# Substitutions in a nanobody against a Bacteroidota protein

The target was the dinitrogenase iron-molybdenum cofactor biosynthesis domain-containing protein from a Bacteroidota bacterium.

Target sequence: MRIAFALNIDGEFEKTHFGDADKYCIYNYANGELNLLFEEVNQFKSMDEESVHGKKEKADQIIKFLEDKTVTVLVSRQFGENVRYIASLFIPVKVKEEVPEKVKAILIKHMRWLQDEIENHSERYNMFVMDRGILKQAVKKPRV

Starting nanobody, numbered sequentially rather than by an antibody scheme: EVQLVESGGGLVQAGGSLRLSCVASGIDIGDSLLAWYRQPPGNERDWVATIEGDETYYADSVKGRFTVSRDNAKNTLYLQMNSLEPEDTATYYCWDADEDIWGQGTLVTVSS

The two are predicted to dock like this:
Amino acid sequence: MRIAFALNIDGEFEKTHFGDADKYCIYNYANGELNLLFEEVNQFKSMDEESVHGKKEKADQIIKFLEDKTVTVLVSRQFGENVRYIASLFIPVKVKEEVPEKVKAILIKHMRWLQDEIENHSERYNMFVMDRGILKQAVKKPRV
Amino acid sequence: EVQLVESGGGLVQAGGSLRLSCVASGIDIGDSLLAWYRQPPGNERDWVATIEGDETYYADSVKGRFTVSRDNAKNTLYLQMNSLEPEDTATYYCWDADEDIWGQGTLVTVSS
């Protein structure tokens, strides 16, 4: 299971949405451990987001990169307007104030919930939210 | 029985070069995601470099100085280390991420 963290250059979670990250750190889960596979600079960070087309294109490029790396879980403070599209491809994990090391510990402790979500989802994954642990939440339809 | 065995560590002066080898047995490394990690004395293991297929990835601290490569005919992963600095002193481990197998490590000491 490969898990991507959307981070700033200083190694903290990006404060806005996953597309604004400076880099993605891709972890592999095995035998109760998360080990870093690699880091990849977000080469799409400065793409134009002011238009609907620019926002979709930026998200599509980042999502293609994550899919090509067989990522199944995306960890970010926010997912933005593309959260339903993201949830069709990746398990979204939303963080609040937690630092990356604490998030890794929580994910390891609750890894069985993520594995169950992979096996039992319909057309979209549920979101998992950090709040004194981890909570499962349905991804809501946006208001039109 | 799957094993990874590192070799090529030793004492080297700052600015020098060293090549580490990781010989695999019991698996074919041709399709594996392979990585180098290092553990400085008294510290946690740090990621160094990864090779997956023809793609290579490097930690910022080693980018431009270290090169990861693979020889499938010899079933061996390499780490070429150039422009070595004292902070590169560590035990170096190879890791097969697909099998979750670690080598025993090889010590590199860089003196000033």

All structures and effects on binding described here were computed, and none was measured.

## Trial 1: L33W

The starting nanobody served as the first template, the best design so far. Its CDR1 residue L33, which rested against target L37, became tryptophan.

The modelled interaction got stronger, and L33W was carried forward. W33 touched both target L37 and F38, suggesting that the larger ring covered this hydrophobic patch better. Elsewhere, binder D98 replaced E52 as the salt-bridge partner of target R2, and binder T50 lost contact with target F38.

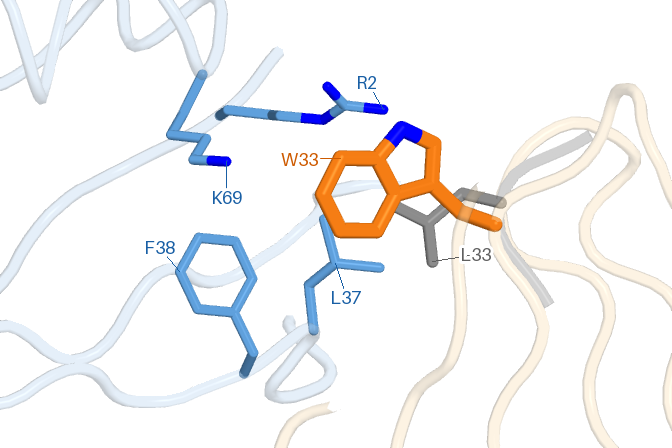
L33W near target R2, L37, F38 and K69, with the old side chain gray, the new one orange and target residues blue. Throughout, dashed lines are the polar contacts of just the one model drawn; the text follows the consensus of the predictions, so the two can differ.

## Trial 2: A97G

In CDR3, A97 only grazed target N28 and L37. Substituting glycine removed its methyl group.

This made the modelled interaction much weaker, so alanine stayed. The variant could not be placed reliably on the target. Such faint contacts hardly explained the loss, though glycine's flexibility may have loosened the loop.

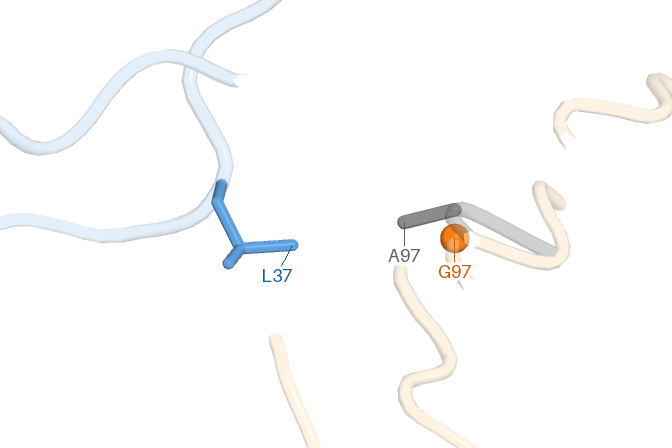
A97G laid onto the template's pose, beside target L37.

## Trial 3: S32D+Y57F

CDR1 residue S32, which had no lasting target contact, became aspartate. CDR2 residue Y57, which lay against target F38 and hydrogen-bonded to target K69, became phenylalanine.

Together they greatly weakened the modelled interaction, and neither was kept. No dependable binding geometry emerged. Losing the tyrosine hydroxyl would remove the bond to K69, but the added negative charge could also have been responsible.

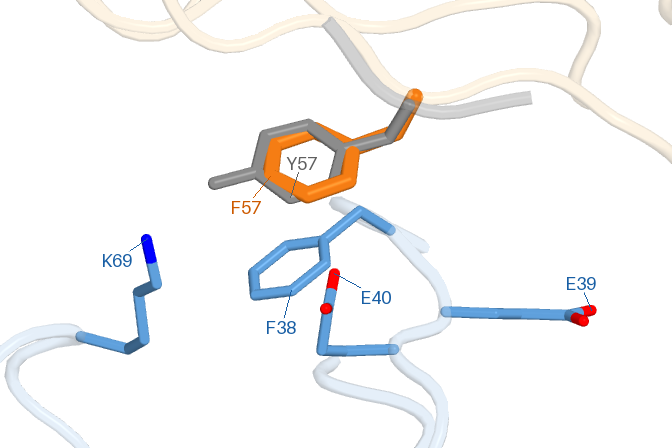
Y57F with target F38, E39, E40 and K69.

## Trial 4: T50L

Leucine replaced T50 in CDR2, a residue that touched target L37 and hydrogen-bonded to its backbone.

The modelled interaction became far weaker, and the template was unchanged. The nanobody's position was left uncertain. Leucine might seem suited to a hydrophobic patch, but its side chain cannot form that hydrogen bond and may have been too bulky so near the target strand.

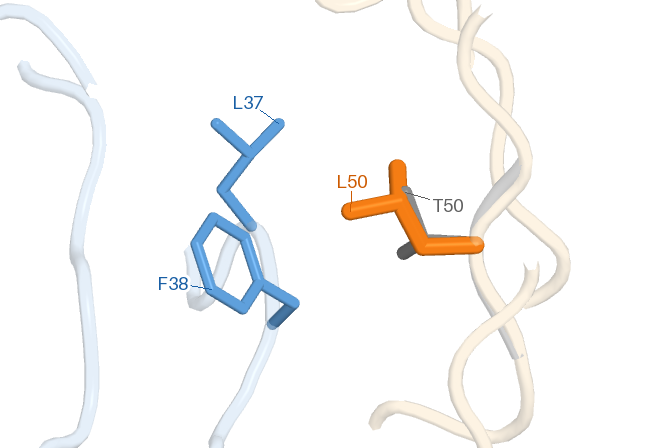
T50L superimposed on the template's pose, with target L37 and F38.

## Trial 5: D98E

CDR3 residue D98 formed a salt bridge with target R2. Glutamate preserved the charge while lengthening the side chain by one carbon.

A much weaker modelled interaction followed, and the substitution was dropped. With no trustworthy pose, the cause was unclear. The longer side chain may have put its charge where the loop or interface could not accommodate it.

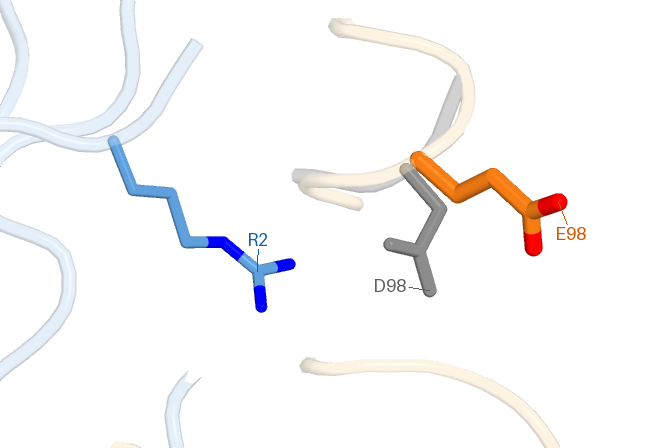
D98E laid onto the template's pose, near target R2.

## Trial 6: T50S

Binder T50, which contacted target L37 and bonded to its backbone, became serine, keeping the hydroxyl but losing the methyl group.

The modelled interaction stayed about as strong, and the template retained threonine. S50 kept the hydrogen bond but no longer packed against L37, while binder W47 picked up a contact there. Read alongside T50L, this suggested that a small side chain with a hydroxyl mattered more than the methyl did.

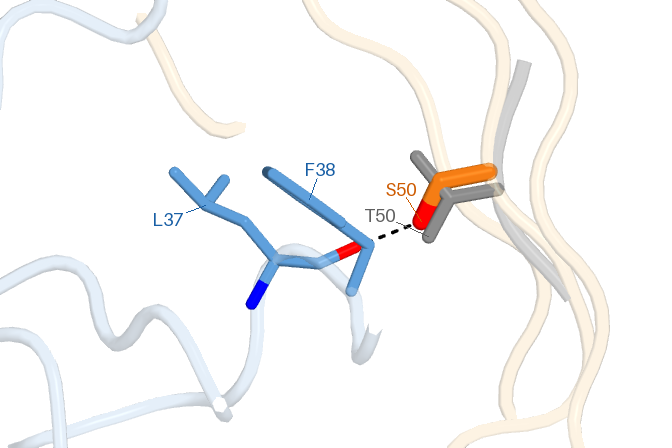
T50S beside target L37 and F38.

## Trial 7: W95S

W95 in CDR3 lay across the target strand residues N28, N35 and L37. It was cut down to serine.

The modelled interaction weakened sharply, so tryptophan remained. The variant had no well-defined placement. A small polar side chain probably left a gap where the broad ring had covered the target's surface.

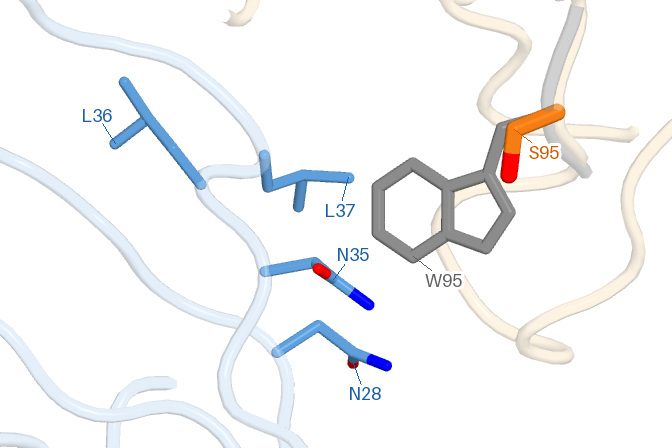
W95S overlaid on the template's pose, with target N28, N35, L36 and L37.

## Trial 8: W95Y

Binder W95, with its contacts to target N28, N35 and L37, was next exchanged for another aromatic residue, tyrosine.

This too gave a far weaker modelled interaction and was set aside. No reliable contacts could be assigned. Since neither serine nor tyrosine served, the site appeared to need the size and shape of tryptophan's fused rings, beyond aromatic character alone.

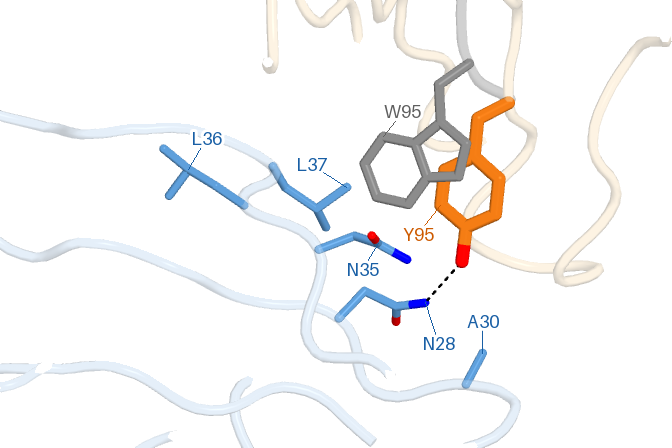
W95Y among target N28, A30, N35, L36 and L37.

## Trial 9: Y57L

Binder Y57, which packed against target F38 and hydrogen-bonded to target K69, was changed to leucine.

The modelled interaction lost much of its strength, and Y57 was retained. The geometry of the complex became uncertain. Although hydrophobic, leucine offers neither a flat ring for F38 nor a hydroxyl for K69, and either loss could have mattered.

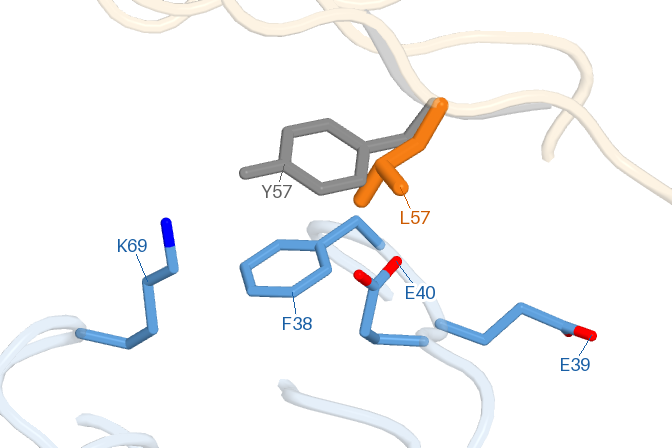
Y57L laid onto the template's pose, with target F38, E39, E40 and K69.

## Trial 10: D98N+D100N

Two CDR3 aspartates became asparagines, similar in shape but uncharged. D98 had formed the salt bridge to target R2, while D100 had touched target A30 and hydrogen-bonded to target N31.

The pair strengthened the modelled interaction and joined L33W in the template. N98 had no persistent target contact. N100 still touched A30, but exchanged the N31 bond for hydrogen bonds to the A30 backbone and target E33.

Unlike charged aspartate, asparagine can donate side-chain hydrogen bonds and is not repelled by glutamate. That may have outweighed the lost salt bridge, although neither substitution was tested alone.

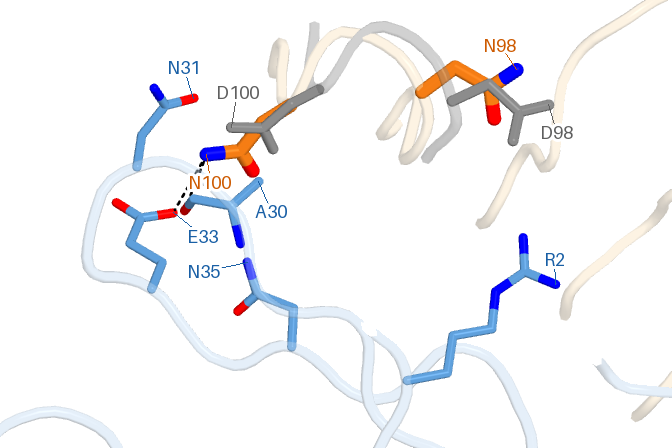
D98N+D100N with target R2, A30, N31, E33 and N35.

## Trial 11: Y57T

In the new template, Y57 still contacted target F38 and bonded to target K69. Threonine put a hydroxyl on a much shorter side chain.

The modelled interaction was far weaker, and the substitution was discarded. No convincing pose was found. Threonine probably could neither reach K69 nor cover F38 as the ring had.

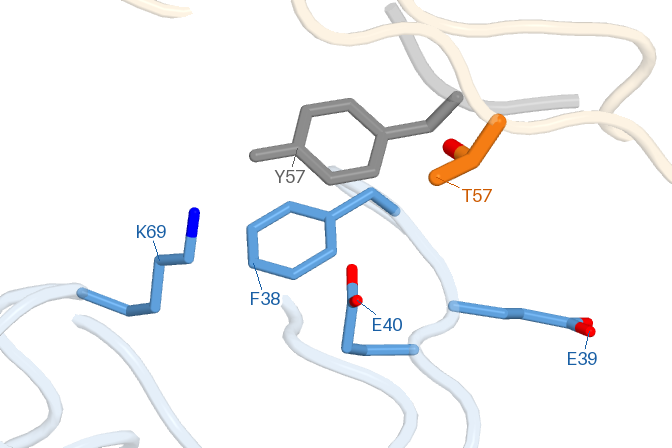
Y57T near target F38, E39, E40 and K69.

## Trial 12: N100H

Histidine replaced binder N100, which sat against target A30 and hydrogen-bonded to its backbone and to target E33.

The result was a much weaker modelled interaction, leaving asparagine in place. The new contacts could not be established. Histidine can also donate hydrogen bonds, but its bulkier ring may not have aligned with the same partners.

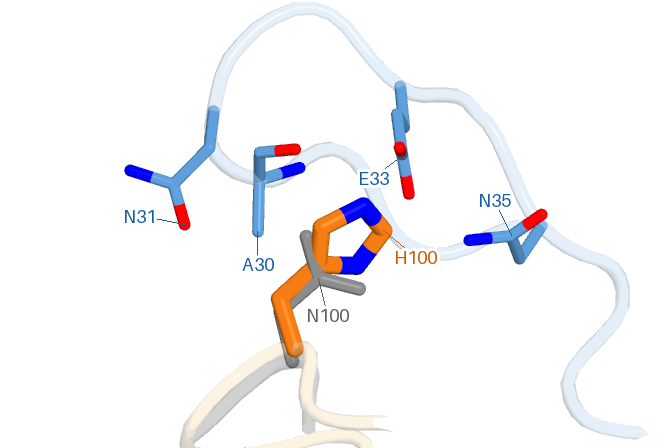
N100H overlaid on the template's pose, with target A30, N31, E33 and N35.

## Trial 13: T50P

Binder T50, still touching target L37 and bonded to its backbone, became proline.

Proline weakened the modelled interaction severely and was not adopted. The variant lacked a credible placement. Like leucine, proline removed the hydroxyl that serine had preserved, and its ring may also have distorted the nanobody's backbone.

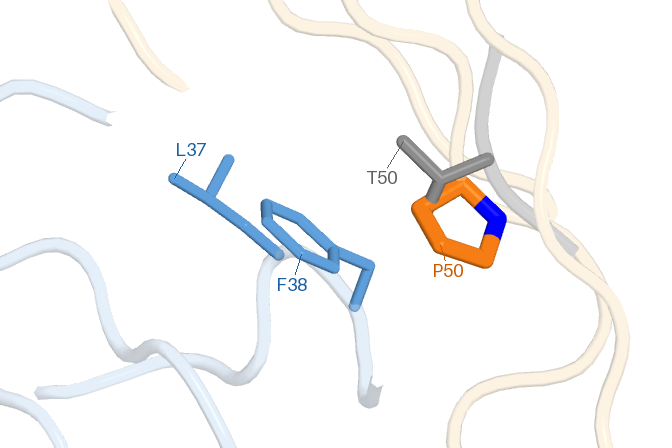
T50P laid onto the template's pose, beside target L37 and F38.

## Trial 14: Y57L

Leucine was tried again at binder position 57, now with D98N+D100N present. The tyrosine it replaced had the same partners, target F38 and K69.

Once more the modelled interaction became much weaker, and tyrosine stayed. The pose was again unresolved. The altered CDR3 apparently could not compensate for losing these CDR2 contacts.

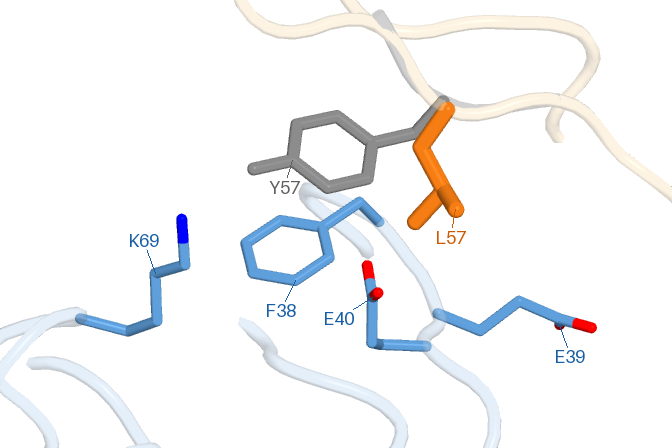
Y57L superimposed on the template's pose, with target F38, E39, E40 and K69.

## Trial 15: N100R

Binder N100, which touched target A30 and bonded to its backbone and to target E33, became positively charged arginine.

The strength of the modelled interaction fell steeply, so the template stood. No reliable structure showed whether a salt bridge to E33 could form. Arginine was probably too long to reproduce asparagine's close fit, despite its complementary charge.

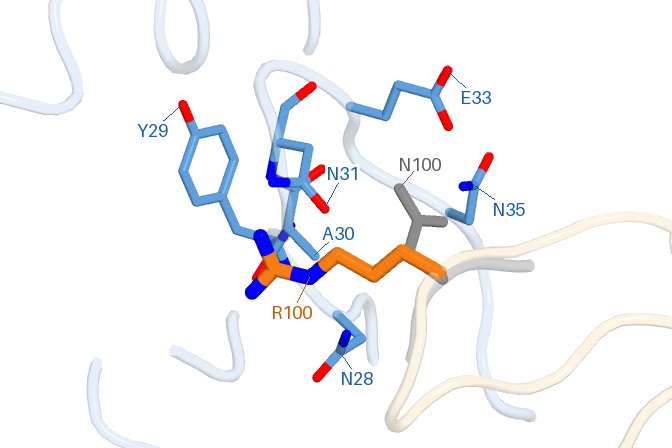
N100R laid onto the template's pose, with target N28, Y29, A30, N31, E33 and N35.

## Trial 16: A97L

Binder A97, in only light contact with target N28 and L37, was enlarged to leucine.

The modelled interaction got far weaker, and alanine was kept. L97 did pack against N28 and L37, but binder N100 lost its hydrogen bond to target E33. The extra bulk may have shifted CDR3, gaining local contact at a neighbour's expense. Together with A97G, this pointed to a narrow size preference.

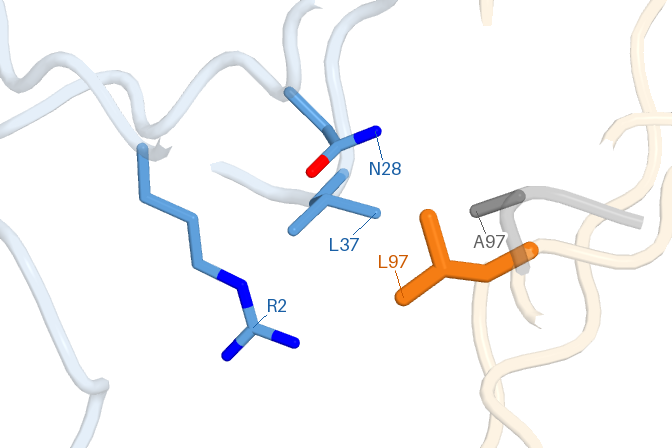
A97L near target R2, N28 and L37.

## Trial 17: E52G

CDR2 residue E52 had lost its salt bridge to target R2 in the first trial and had no stable target contact in the template. It became glycine.

The modelled interaction grew stronger, and E52G entered the template. G52 had no lasting contact either, but in CDR3 the A97 backbone gained a hydrogen bond to target N28, and N100 gained one to target N35. The effect was presumably indirect: removing an unpaired charge or freeing the backbone may have let the nanobody settle more closely.

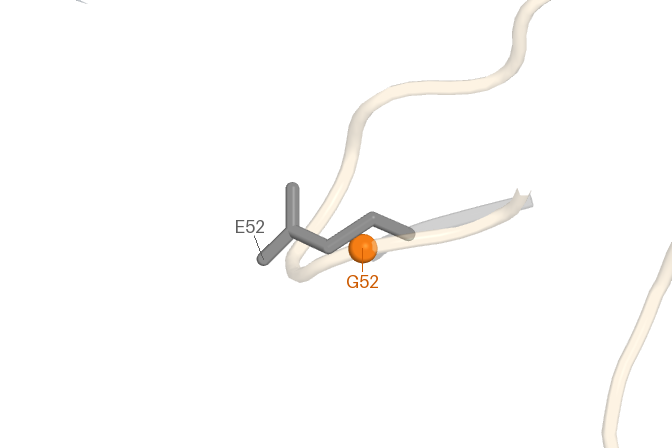
E52G, with no target residue near enough to be drawn.

## Trial 18: W33M+N100F

Binder W33, by now resting against target R2, L37 and F38, became methionine. Binder N100, which touched target A30 and bonded to its backbone and to target E33 and N35, became phenylalanine.

The combination left the modelled interaction much weaker and was rejected. The binding geometry was uncertain. Methionine offers less surface than tryptophan, and phenylalanine cannot replace the amide's hydrogen bonds, so either substitution or both could have caused the loss.

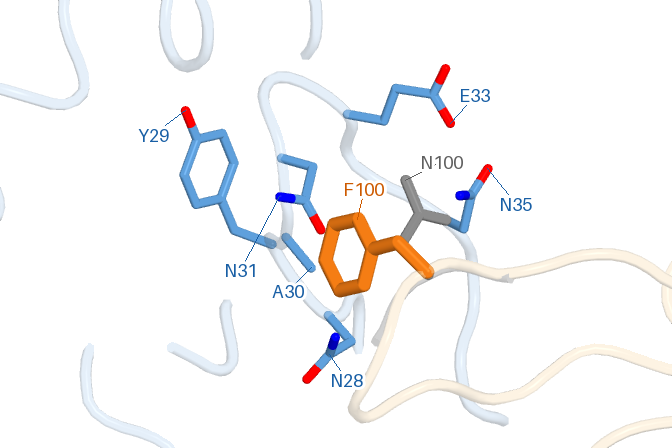
N100F overlaid on the template's pose, with target N28, Y29, A30, N31, E33 and N35.

## The resulting design

The best design was L33W+E52G+D98N+D100N. Its modelled interaction was far stronger than that of the starting nanobody, and its interface was predicted with confidence.

Final sequence: EVQLVESGGGLVQAGGSLRLSCVASGIDIGDSWLAWYRQPPGNERDWVATIGGDETYYADSVKGRFTVSRDNAKNTLYLQMNSLEPEDTATYYCWDANENIWGQGTLVTVSS

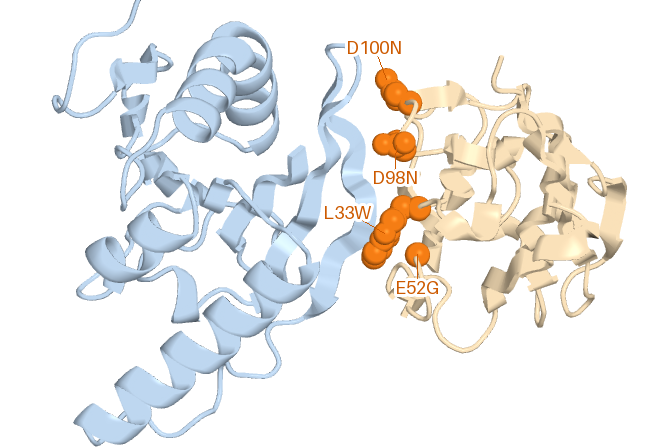
The whole final complex, with the target pale blue, the nanobody pale orange and the side chains that differ from the start as orange spheres.

## What the predictions favor

The predictions favored broad aromatic side chains around target L37 and F38. Tryptophan did better than leucine at binder position 33, and much better than serine or tyrosine at 95. Position 57 suited tyrosine, which in the final model lay against target F38 and E40 while bonding to K69.

The target's backbone mattered too. Binder position 50 called for a small hydroxyl-bearing residue, threonine or serine, to bond to the backbone of target L37. Framework residues Y37 and W47 bonded to the backbone of target L36 and L37, respectively. Binder E55 paired with target K69, while binder D60 sat near the like charge of target E39. These four binder positions were never varied, so their preferences remained untested.

In CDR3, the models favored alanine at 97 and asparagines at 98 and 100 as a pair, with N100 bonding to target A30, E33 and N35. In CDR2, glycine was preferred to an unpaired glutamate at 52. The predictions argued against shrinking the aromatics at 95 or 57, removing the hydroxyl at 50, resizing 97, lengthening the acid at 98, or putting a bulky side chain at 100.